# Designing a minibinder against maleylacetoacetate isomerase

The target is maleylacetoacetate isomerase, an enzyme of tyrosine breakdown, from the fish group Clupeocephala. The sequence used may cover just one domain.

Target sequence: MHLSLVGLTKPVLHGYFRSSCSWRVRIAFALKGIEYDQVPVNLIKDGGQQLTEEYKKLNPMQQVPAVEVDGIRLSQSLAVIQYIDETRPGPRLLPADPVKRAQVRMISDLIASGIQPLQNLYVLQKMGAEKVQWAQHFIVRGFEDFHGGRLSGSTSLQRREVQGGR

Starting binder, 75 residues in three helices: MREQFIEALKELDPEFVARLVPVLLKELEKSLKEFKEEVADDEDFSDEIVEEVERDNNEFMDRLSELYEERMAAQ

This is the structural model for those sequences.
């Protein structure tokens, strides 16, 4: 059976803009000059849209990103990036030279460590004690996120401040 | 992390940096816009917090732009 009955298709990225793994895929698409459709999966609203039965059919791990492309579904950002790099034209993201490839992987890891606006722990610490609740609410990567194991602070803080008078 | 990222870029292949930085600038701008839109009606995000996030993002973008311009001027 010909695997390309679908052919090369325009990717559909199911992601969330504050996810560093989703953002890494967006950067890879841009570097390859690939147009894609983006479907927001809000990890905060409605109890986390990644937790719906509908999303579970797309990605059983119930995580972002998930990409529909070429008649397949991919759910790991590095796997998506490699697939796109191998199947789309243009300069390779992961070059054959081992030194250059290690440097690209180092940058990819730093991107995943959080250089986006919402994921800069330094900015969050500058906001002071009252603003720390905000940081825990939206979780940037770091020890606090892994220490808590979830966005528990975000849910609690959001509920308290919503119901609180002002 | 941002300083570590800037220093890492200085070690990269200049041609890769020349491709990467414009993409990063565009994606950082998009990320800031998406943040501002999501929190526009959220009382948890005071104007002060939003301004600090924007200032931090713009500072990082300025650092990336300076690196990019230095590389292009050297060509």
């Amino acid at each position: 059976m010909h695997l390309s009955l679908v052919g090369l298709t325009k990717p559909v990225l199911h992601g969330y803009f504050r996810s560093s793994c989703s953002w890494r895929v967006r950067i890879a698409f841009a570097l390859k000059g690939i147009e894609y459709d983006q479907v927001p999966v809000n990890l905060i609203k409605d109890g986390g849209q990644q937790l719906t039965e509908e999303y579970k059919k797309l990605n059983p791990m119930q995580q972002v990103p998930a990409v529909e492309v070429d008649g397949i579904r991919l759910s790991q950002s590095l796997a998506v990036i490699q697939y796109i790099d191998e199947t789309r034209p243009g300069p390779r993201l992961l070059p054959a030279d081992p030194v250059k490839r290690a440097q690209v992987r180092m940058i990819s890891d730093l991107i995943a460590s959080g250089i986006q606006p919402l994921q800069n722990l330094y900015v969050l610490q500058k906001m002071g004690a009252e603003k720390v609740q905000w940081a825990q609410h939206f979780i940037v990567r770091g020890f606090e996120d892994f220490h808590g194991g979830r966005l528990s602070g975000s849910t609690s803080l959001q509920r308290r401040e919503v119901q609180g008078g002002r | 992390m941002r300083e570590q990222f800037i220093e890492a870029l200085k070690e990269l292949d200049p041609e890769f940096v020349a491709r990467l930085v414009p993409v990063l600038l565009k994606e950082l701008e998009k990320s800031l816009k998406e943040f501002k839109e999501e929190v526009a009606d959220d009382e948890d995000f005071s104007d002060e917090i939003v301004e600090e996030v924007e200032r931090d993002n713009n500072e990082f973008m300025d650092r990336l732009s300076e690196l990019y311009e230095e590389r292009m001027a050297a060509q």

The site is mostly helical. It includes the target's W23, I27 and L31 and a hydrophobic stretch from V104 to L124, with loop residues Y16, F17 and I115 and charged residues such as R26 and K100 alongside.

Nothing here is measured: every structure and every effect on binding is a prediction. Each design changes the best binder so far, the incumbent, and is compared with it. Changes always refer to binder residues.

## E38D

With E38D, predicted association with the target seems to hold. E38, on helix 2, hydrogen-bonds to the target's Y16 and lies against Y16 and F17. The shorter aspartate lets go of Y16 but keeps F17, adding a salt bridge to R18 and a hydrogen bond to N42. That looks like an even trade, and the starting binder stays the incumbent.

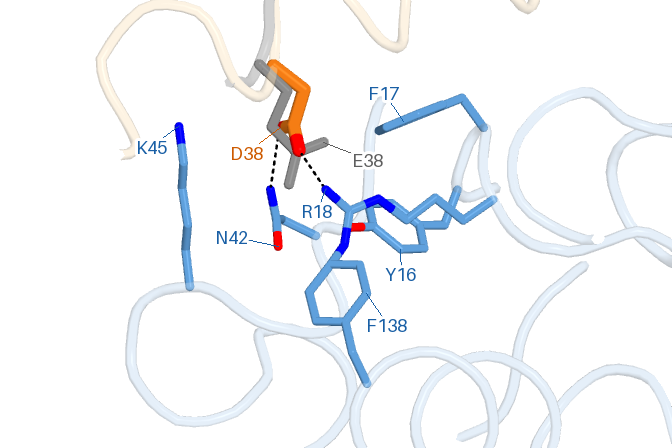
E38D near target Y16, F17, R18 and N42, with the old side chain gray, the new one orange and target residues blue. In every panel, a dashed line is a polar contact in that particular model; a bond that most other predictions lack is treated as absent in the text.

## D44H

Next is D44H; binding holds steady, per the model. Position 44 is in the loop between helices 2 and 3, where neither aspartate nor histidine keeps a lasting contact with the target. The hydrogen bond from binder E38 to target Y16 disappears at no apparent cost. The change is not kept.

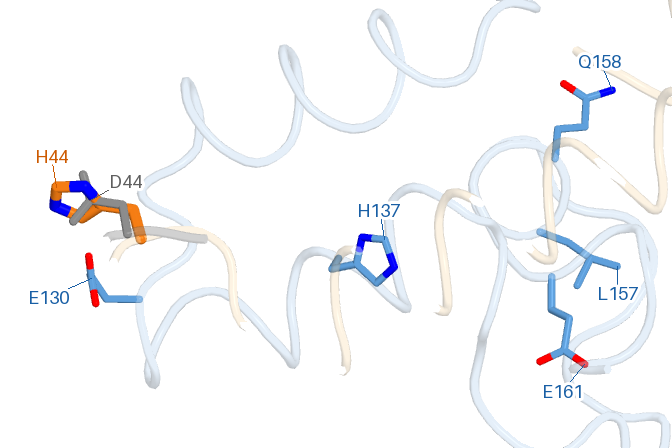
D44H with target E130, H137, L157, Q158 and E161.

## L20A

The predicted effect of L20A on binding, judged against the incumbent, is a large reduction. L20, on helix 2, rests against the target's L31. With alanine there, the binder can no longer be placed reliably. Cutting leucine back to a methyl group probably leaves a hole in the hydrophobic interface, and may also loosen the binder's own core. L20 stays.

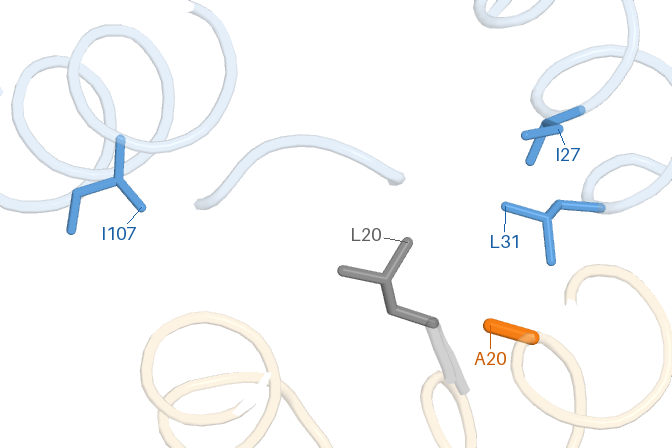
L20A with target I27, L31 and I107.

## E11M

The E11M mutant is expected to bind less avidly than the incumbent. This helix 1 residue hydrogen-bonds to the target's Q103 through its backbone, which methionine does too, so the local contact does not explain the loss.

Farther away, helix 2 rearranges its contacts. Binder S31 switches its hydrogen bond from target W23 to R26, and binder E34 loses its salt bridge to R26. Those shifts may outweigh new contacts with target W23 and F17. E11 is retained.

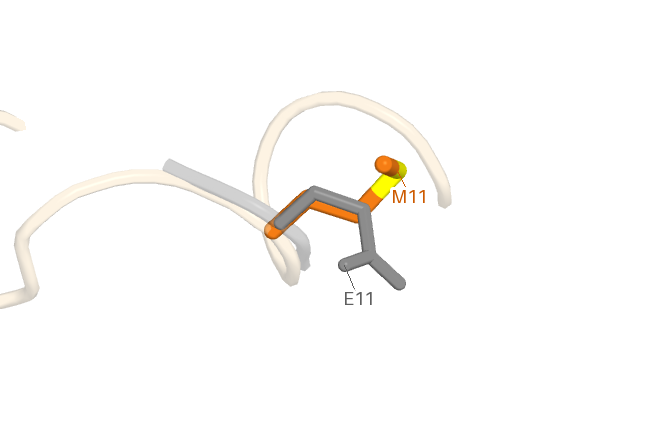
E11M, with no target residue near enough to be drawn.

## R19G

For R19G, the predicted verdict is an impaired binder. The long arginine side chain on helix 2 lies against the target's P91, whereas glycine only grazes L31. The backbone hydrogen bond from binder E11 to target Q103 also goes. Lost packing is a likely cause, and glycine tends to destabilize helices as well. R19 stays.

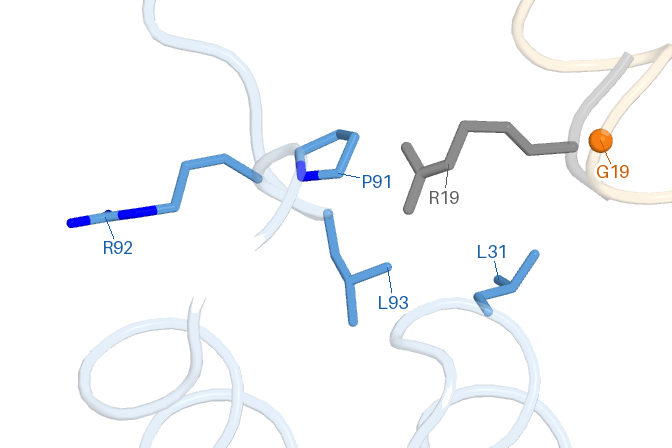
R19G with target L31, P91, R92 and L93.

## D56R

With D56R, predicted association seems to improve. On helix 3, D56 hydrogen-bonds to the target's N120 and touches V123, while arginine has no persistent partner in this model. Elsewhere, binder F35 gains contact with target F17, and binder D13 loses its salt bridge to K100.

These contacts offer no clear explanation. One possibility is that swapping an acid for a base relieves repulsion within a very acidic binder. The D56R design becomes the incumbent.

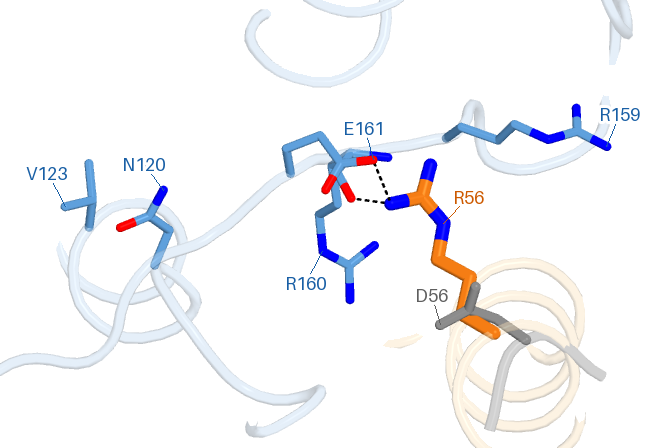
D56R with target N120, V123, R159, R160 and E161.

## D44A

D44A comes next, and modelled binding holds steady. In the incumbent, the loop aspartate just brushes the target's Q125 and G128, and alanine just brushes Q125, so the carboxylate seems to contribute little. Binder R19 also loses a hydrogen bond to the backbone of target L31. The incumbent is unchanged.

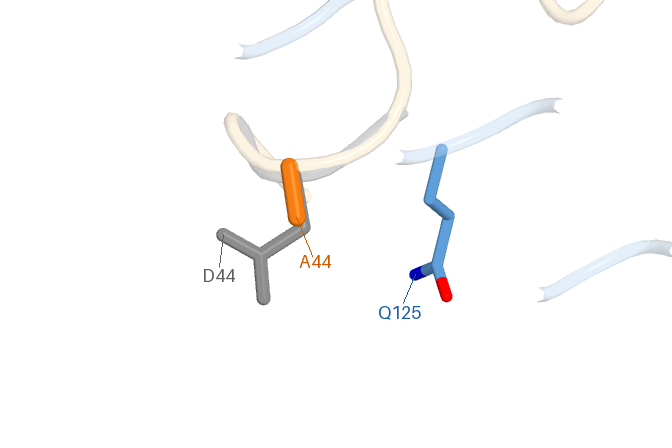
D44A beside target Q125, with the old binder laid onto the new pose.

## F60M

The computed effect of F60M on binding is neutral. F60, on helix 3, sits against the target's I115. Methionine keeps that contact and also reaches P117, while binder V53 picks up target L121. A flexible hydrophobic chain apparently serves as well as a ring here, but the extra contacts bring no advantage. F60 stays.

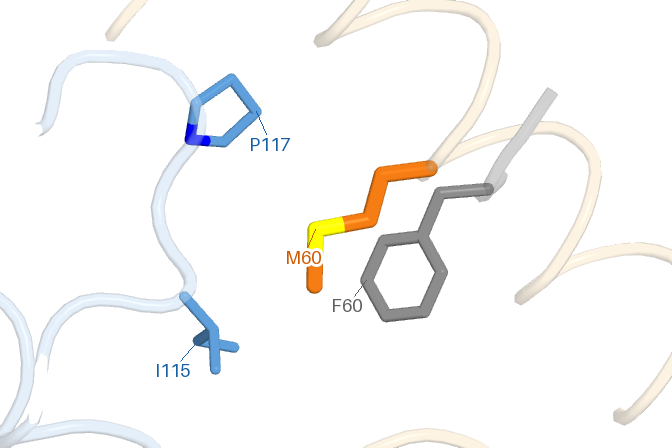
F60M with target I115 and P117.

## L9I

The L9I mutant should bind about as well as the incumbent, by prediction. In the incumbent, this helix 1 leucine only skims the target's I107, and isoleucine settles against it more closely. The two are alike in size and hydrophobicity, which may be all the position asks for. The change is not carried forward.

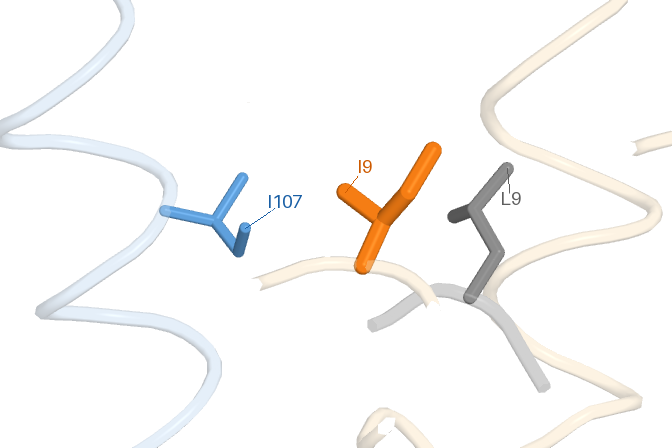
L9I beside target I107.

## E38D on the D56R background

For E38D on this incumbent, the predicted verdict is an equivalent binder. Here E38 already has a salt bridge to the target's R18, as well as its contacts with Y16 and F17. Aspartate keeps R18 and F17 but gives up Y16, and binder F35 slips off F17. Again the Y16 hydrogen bond looks dispensable. The incumbent stands.

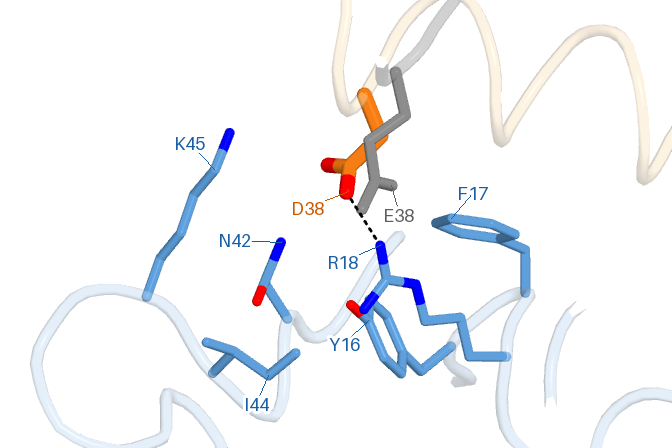
E38D with target Y16, F17, R18, N42, I44 and K45.

## E34F/R55D

With E34F/R55D, predicted association seems to deteriorate. E34, on helix 2, lies against the target's F17 and forms a salt bridge with R26. Phenylalanine keeps only F17. Binder F35 also loses F17, and binder E38 loses Y16.

Position 55, on helix 3, has no stable target contact with either residue. The lost salt bridge is the natural suspect, but this pair cannot separate the two changes. Neither is kept.

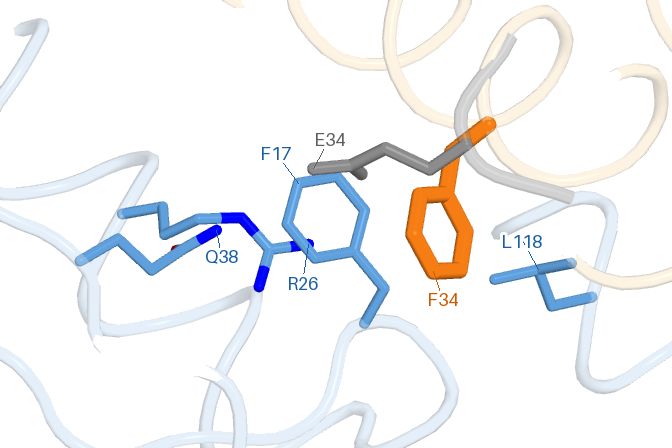
E34F with target F17, R26, Q38 and L118.

## R19E/E34A

Next is R19E/E34A; binding drops, per the model. Glutamate at 19 gives up arginine's contact with the target's P91 and its hydrogen bond to the L31 backbone, leaving only a faint touch on L31. Alanine at 34 still meets F17 but cannot pair with R26.

The binder also loses its hydrogen bond to target W23 and its salt bridge to R18, and new contacts with I115, P117 and W23 evidently do not compensate. Either change could be responsible, and both are discarded.

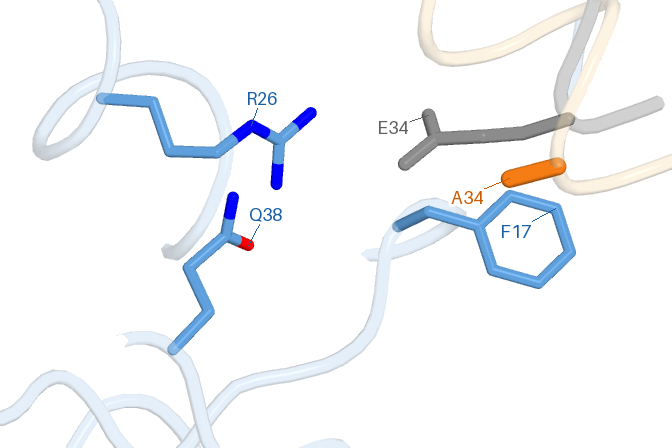
E34A with target F17, R26 and Q38.

## E34W

The predicted effect of E34W on binding is a reduction. Tryptophan keeps the contact with target F17 but loses the R26 salt bridge. Its bulk may also crowd its neighbors, since binder F35 leaves F17 and binder E38 stops lying against Y16.

This time position 34 changes alone. Alanine, phenylalanine and tryptophan all touch F17, yet all appear in poorer designs, which suggests that the negative charge is what matters. E34 stays.

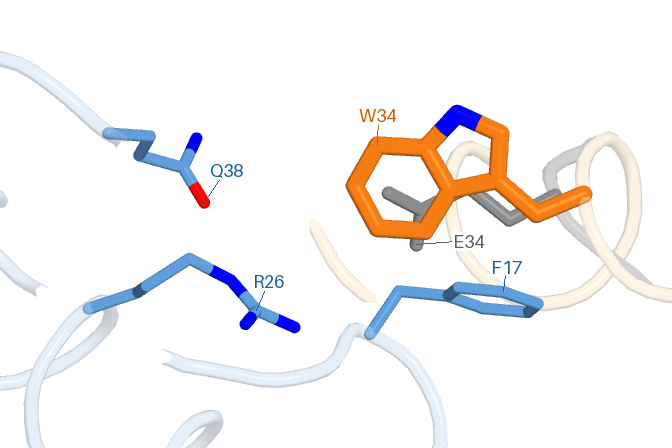
E34W with target F17, R26 and Q38.

## D44A/L67V

The D44A/L67V mutant is expected to bind more avidly than the incumbent. Where the loop aspartate only brushes the target's Q125 and G128, A44 now hydrogen-bonds to Q125 through its backbone. Binder D13 regains its salt bridge to target K100, while binder E27 loses contact with I27.

Position 67, on helix 3, makes no lasting target contact as leucine or valine. Since D44A alone is neutral on the same incumbent, the gain seems to need L67V, either by itself or in combination, perhaps through altered packing inside the binder. Both changes join D56R in the new incumbent.

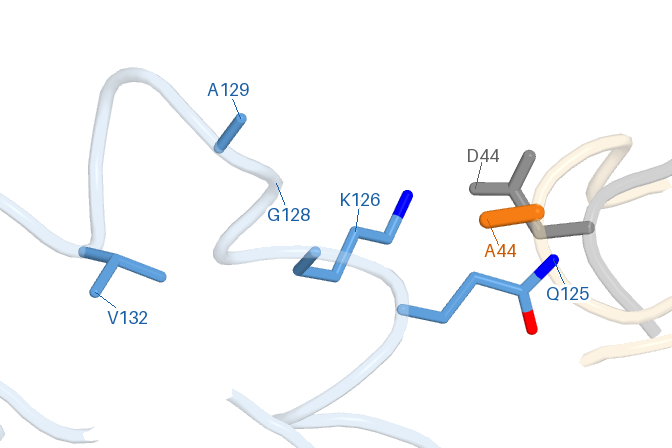
D44A with target Q125, K126, G128, A129 and V132.

## F16Y/E27R

For F16Y/E27R, the predicted verdict is a severely impaired binder. Both positions are on helix 2. Tyrosine keeps phenylalanine's contact with the target's V104 and adds P95. Arginine at 27 still lies against W23, but it replaces a salt bridge to target R26 with two positive charges side by side.

Binder L20 and R19 also come away from target L31, with R19 bonding to the P91 and R92 backbone instead. Charge repulsion is the likeliest cause, although the tyrosine may contribute. Neither change is kept.

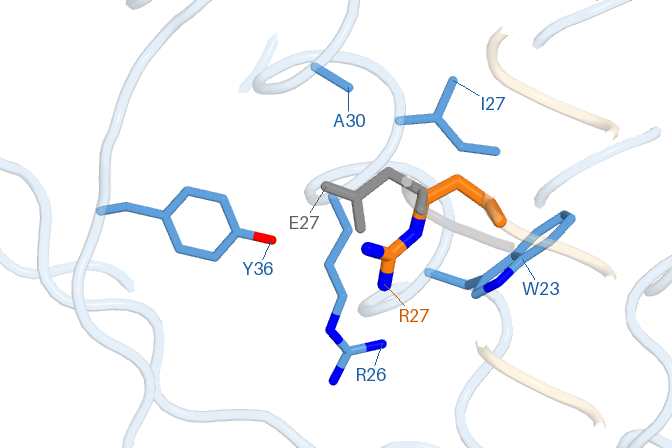
E27R with target W23, R26, I27, A30 and Y36.

## R2Q

With R2Q, predicted association seems to improve. At the start of helix 1, R2 lies against the target's I115 and hydrogen-bonds to the backbone of I115 and Q116. Glutamine keeps both interactions with I115 and drops the one with Q116.

No new contact accounts for the gain. A neutral amide may simply be cheaper to bury beside I115 than a charged group. R2Q is carried into the incumbent.

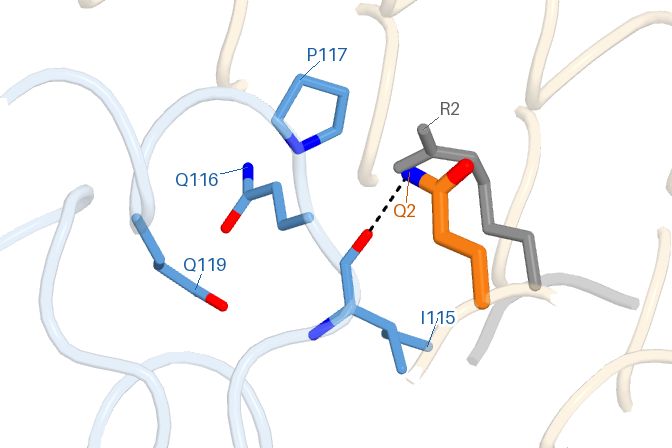
R2Q with target I115, Q116, P117 and Q119.

## F5D

F5D follows, and modelled binding drops sharply. F5, on helix 1, fills a hydrophobic patch formed by the target's I107, L110, I111 and I115. Aspartate touches only L110, and the binder shifts position, with its M1 leaving target S113 and its Q2 leaving I115. A small, charged side chain probably can neither fill this patch nor tolerate burial in it. F5 stays.

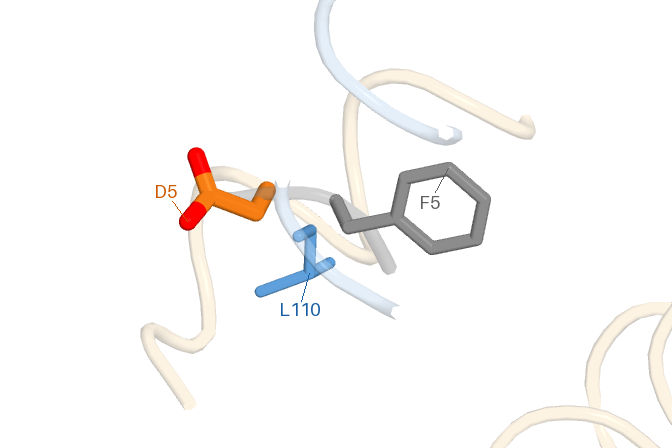
F5D beside target L110, with the old binder laid onto the new pose.

## I49V

The computed effect of I49V on binding is neutral. I49, on helix 3, makes only glancing contact with the target's L124 and Q125, while valine nestles against L124. This looks like a peripheral spot where either branched side chain will do. The incumbent is retained.

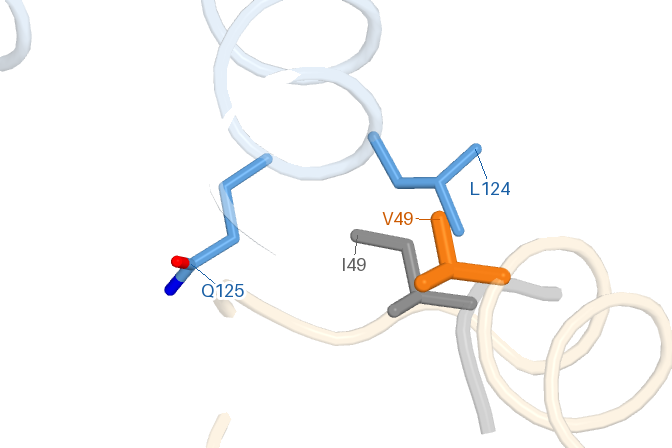
I49V with target L124 and Q125.

## The resulting binder

The best design overall is R2Q/D44A/D56R/L67V. It is predicted to bind far better than the starting binder, and its interface is modelled with confidence. In this model, binder R56 rests against the target's P117.

Final sequence: MQEQFIEALKELDPEFVARLVPVLLKELEKSLKEFKEEVADDEAFSDEIVEEVERRNNEFMDRLSEVYEERMAAQ

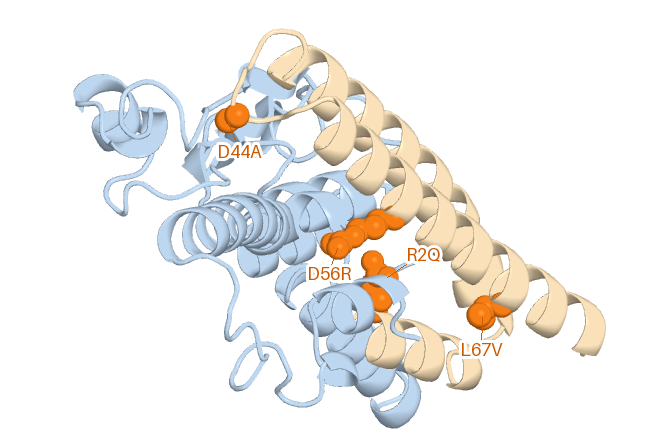
The whole final complex, with the target pale blue, the binder pale orange and side chains that differ from the start as orange spheres.

## What this target wants

The predictions favor large hydrophobic side chains at the heart of the interface: binder F5 in the target's I107/L110/I111/I115 patch, and binder L20 against target L31. Around them, they favor acids at binder positions 27 and 34 facing target R26, with firmer evidence for 34. They also favor keeping R19 beside target P91 and, for less obvious reasons, E11.

Glutamine at binder position 2, arginine at 56 and the A44/V67 pair improve predicted binding, although the contacts explain little of why. Conservative swaps at 9, 38, 49 and 60 are tolerated but gain nothing.

The things to avoid, on these predictions, are shrinking or charging the hydrophobic anchors, putting glycine at 19, trading the acid at 34 for a hydrophobic residue, and pointing a positive charge at the target's R26.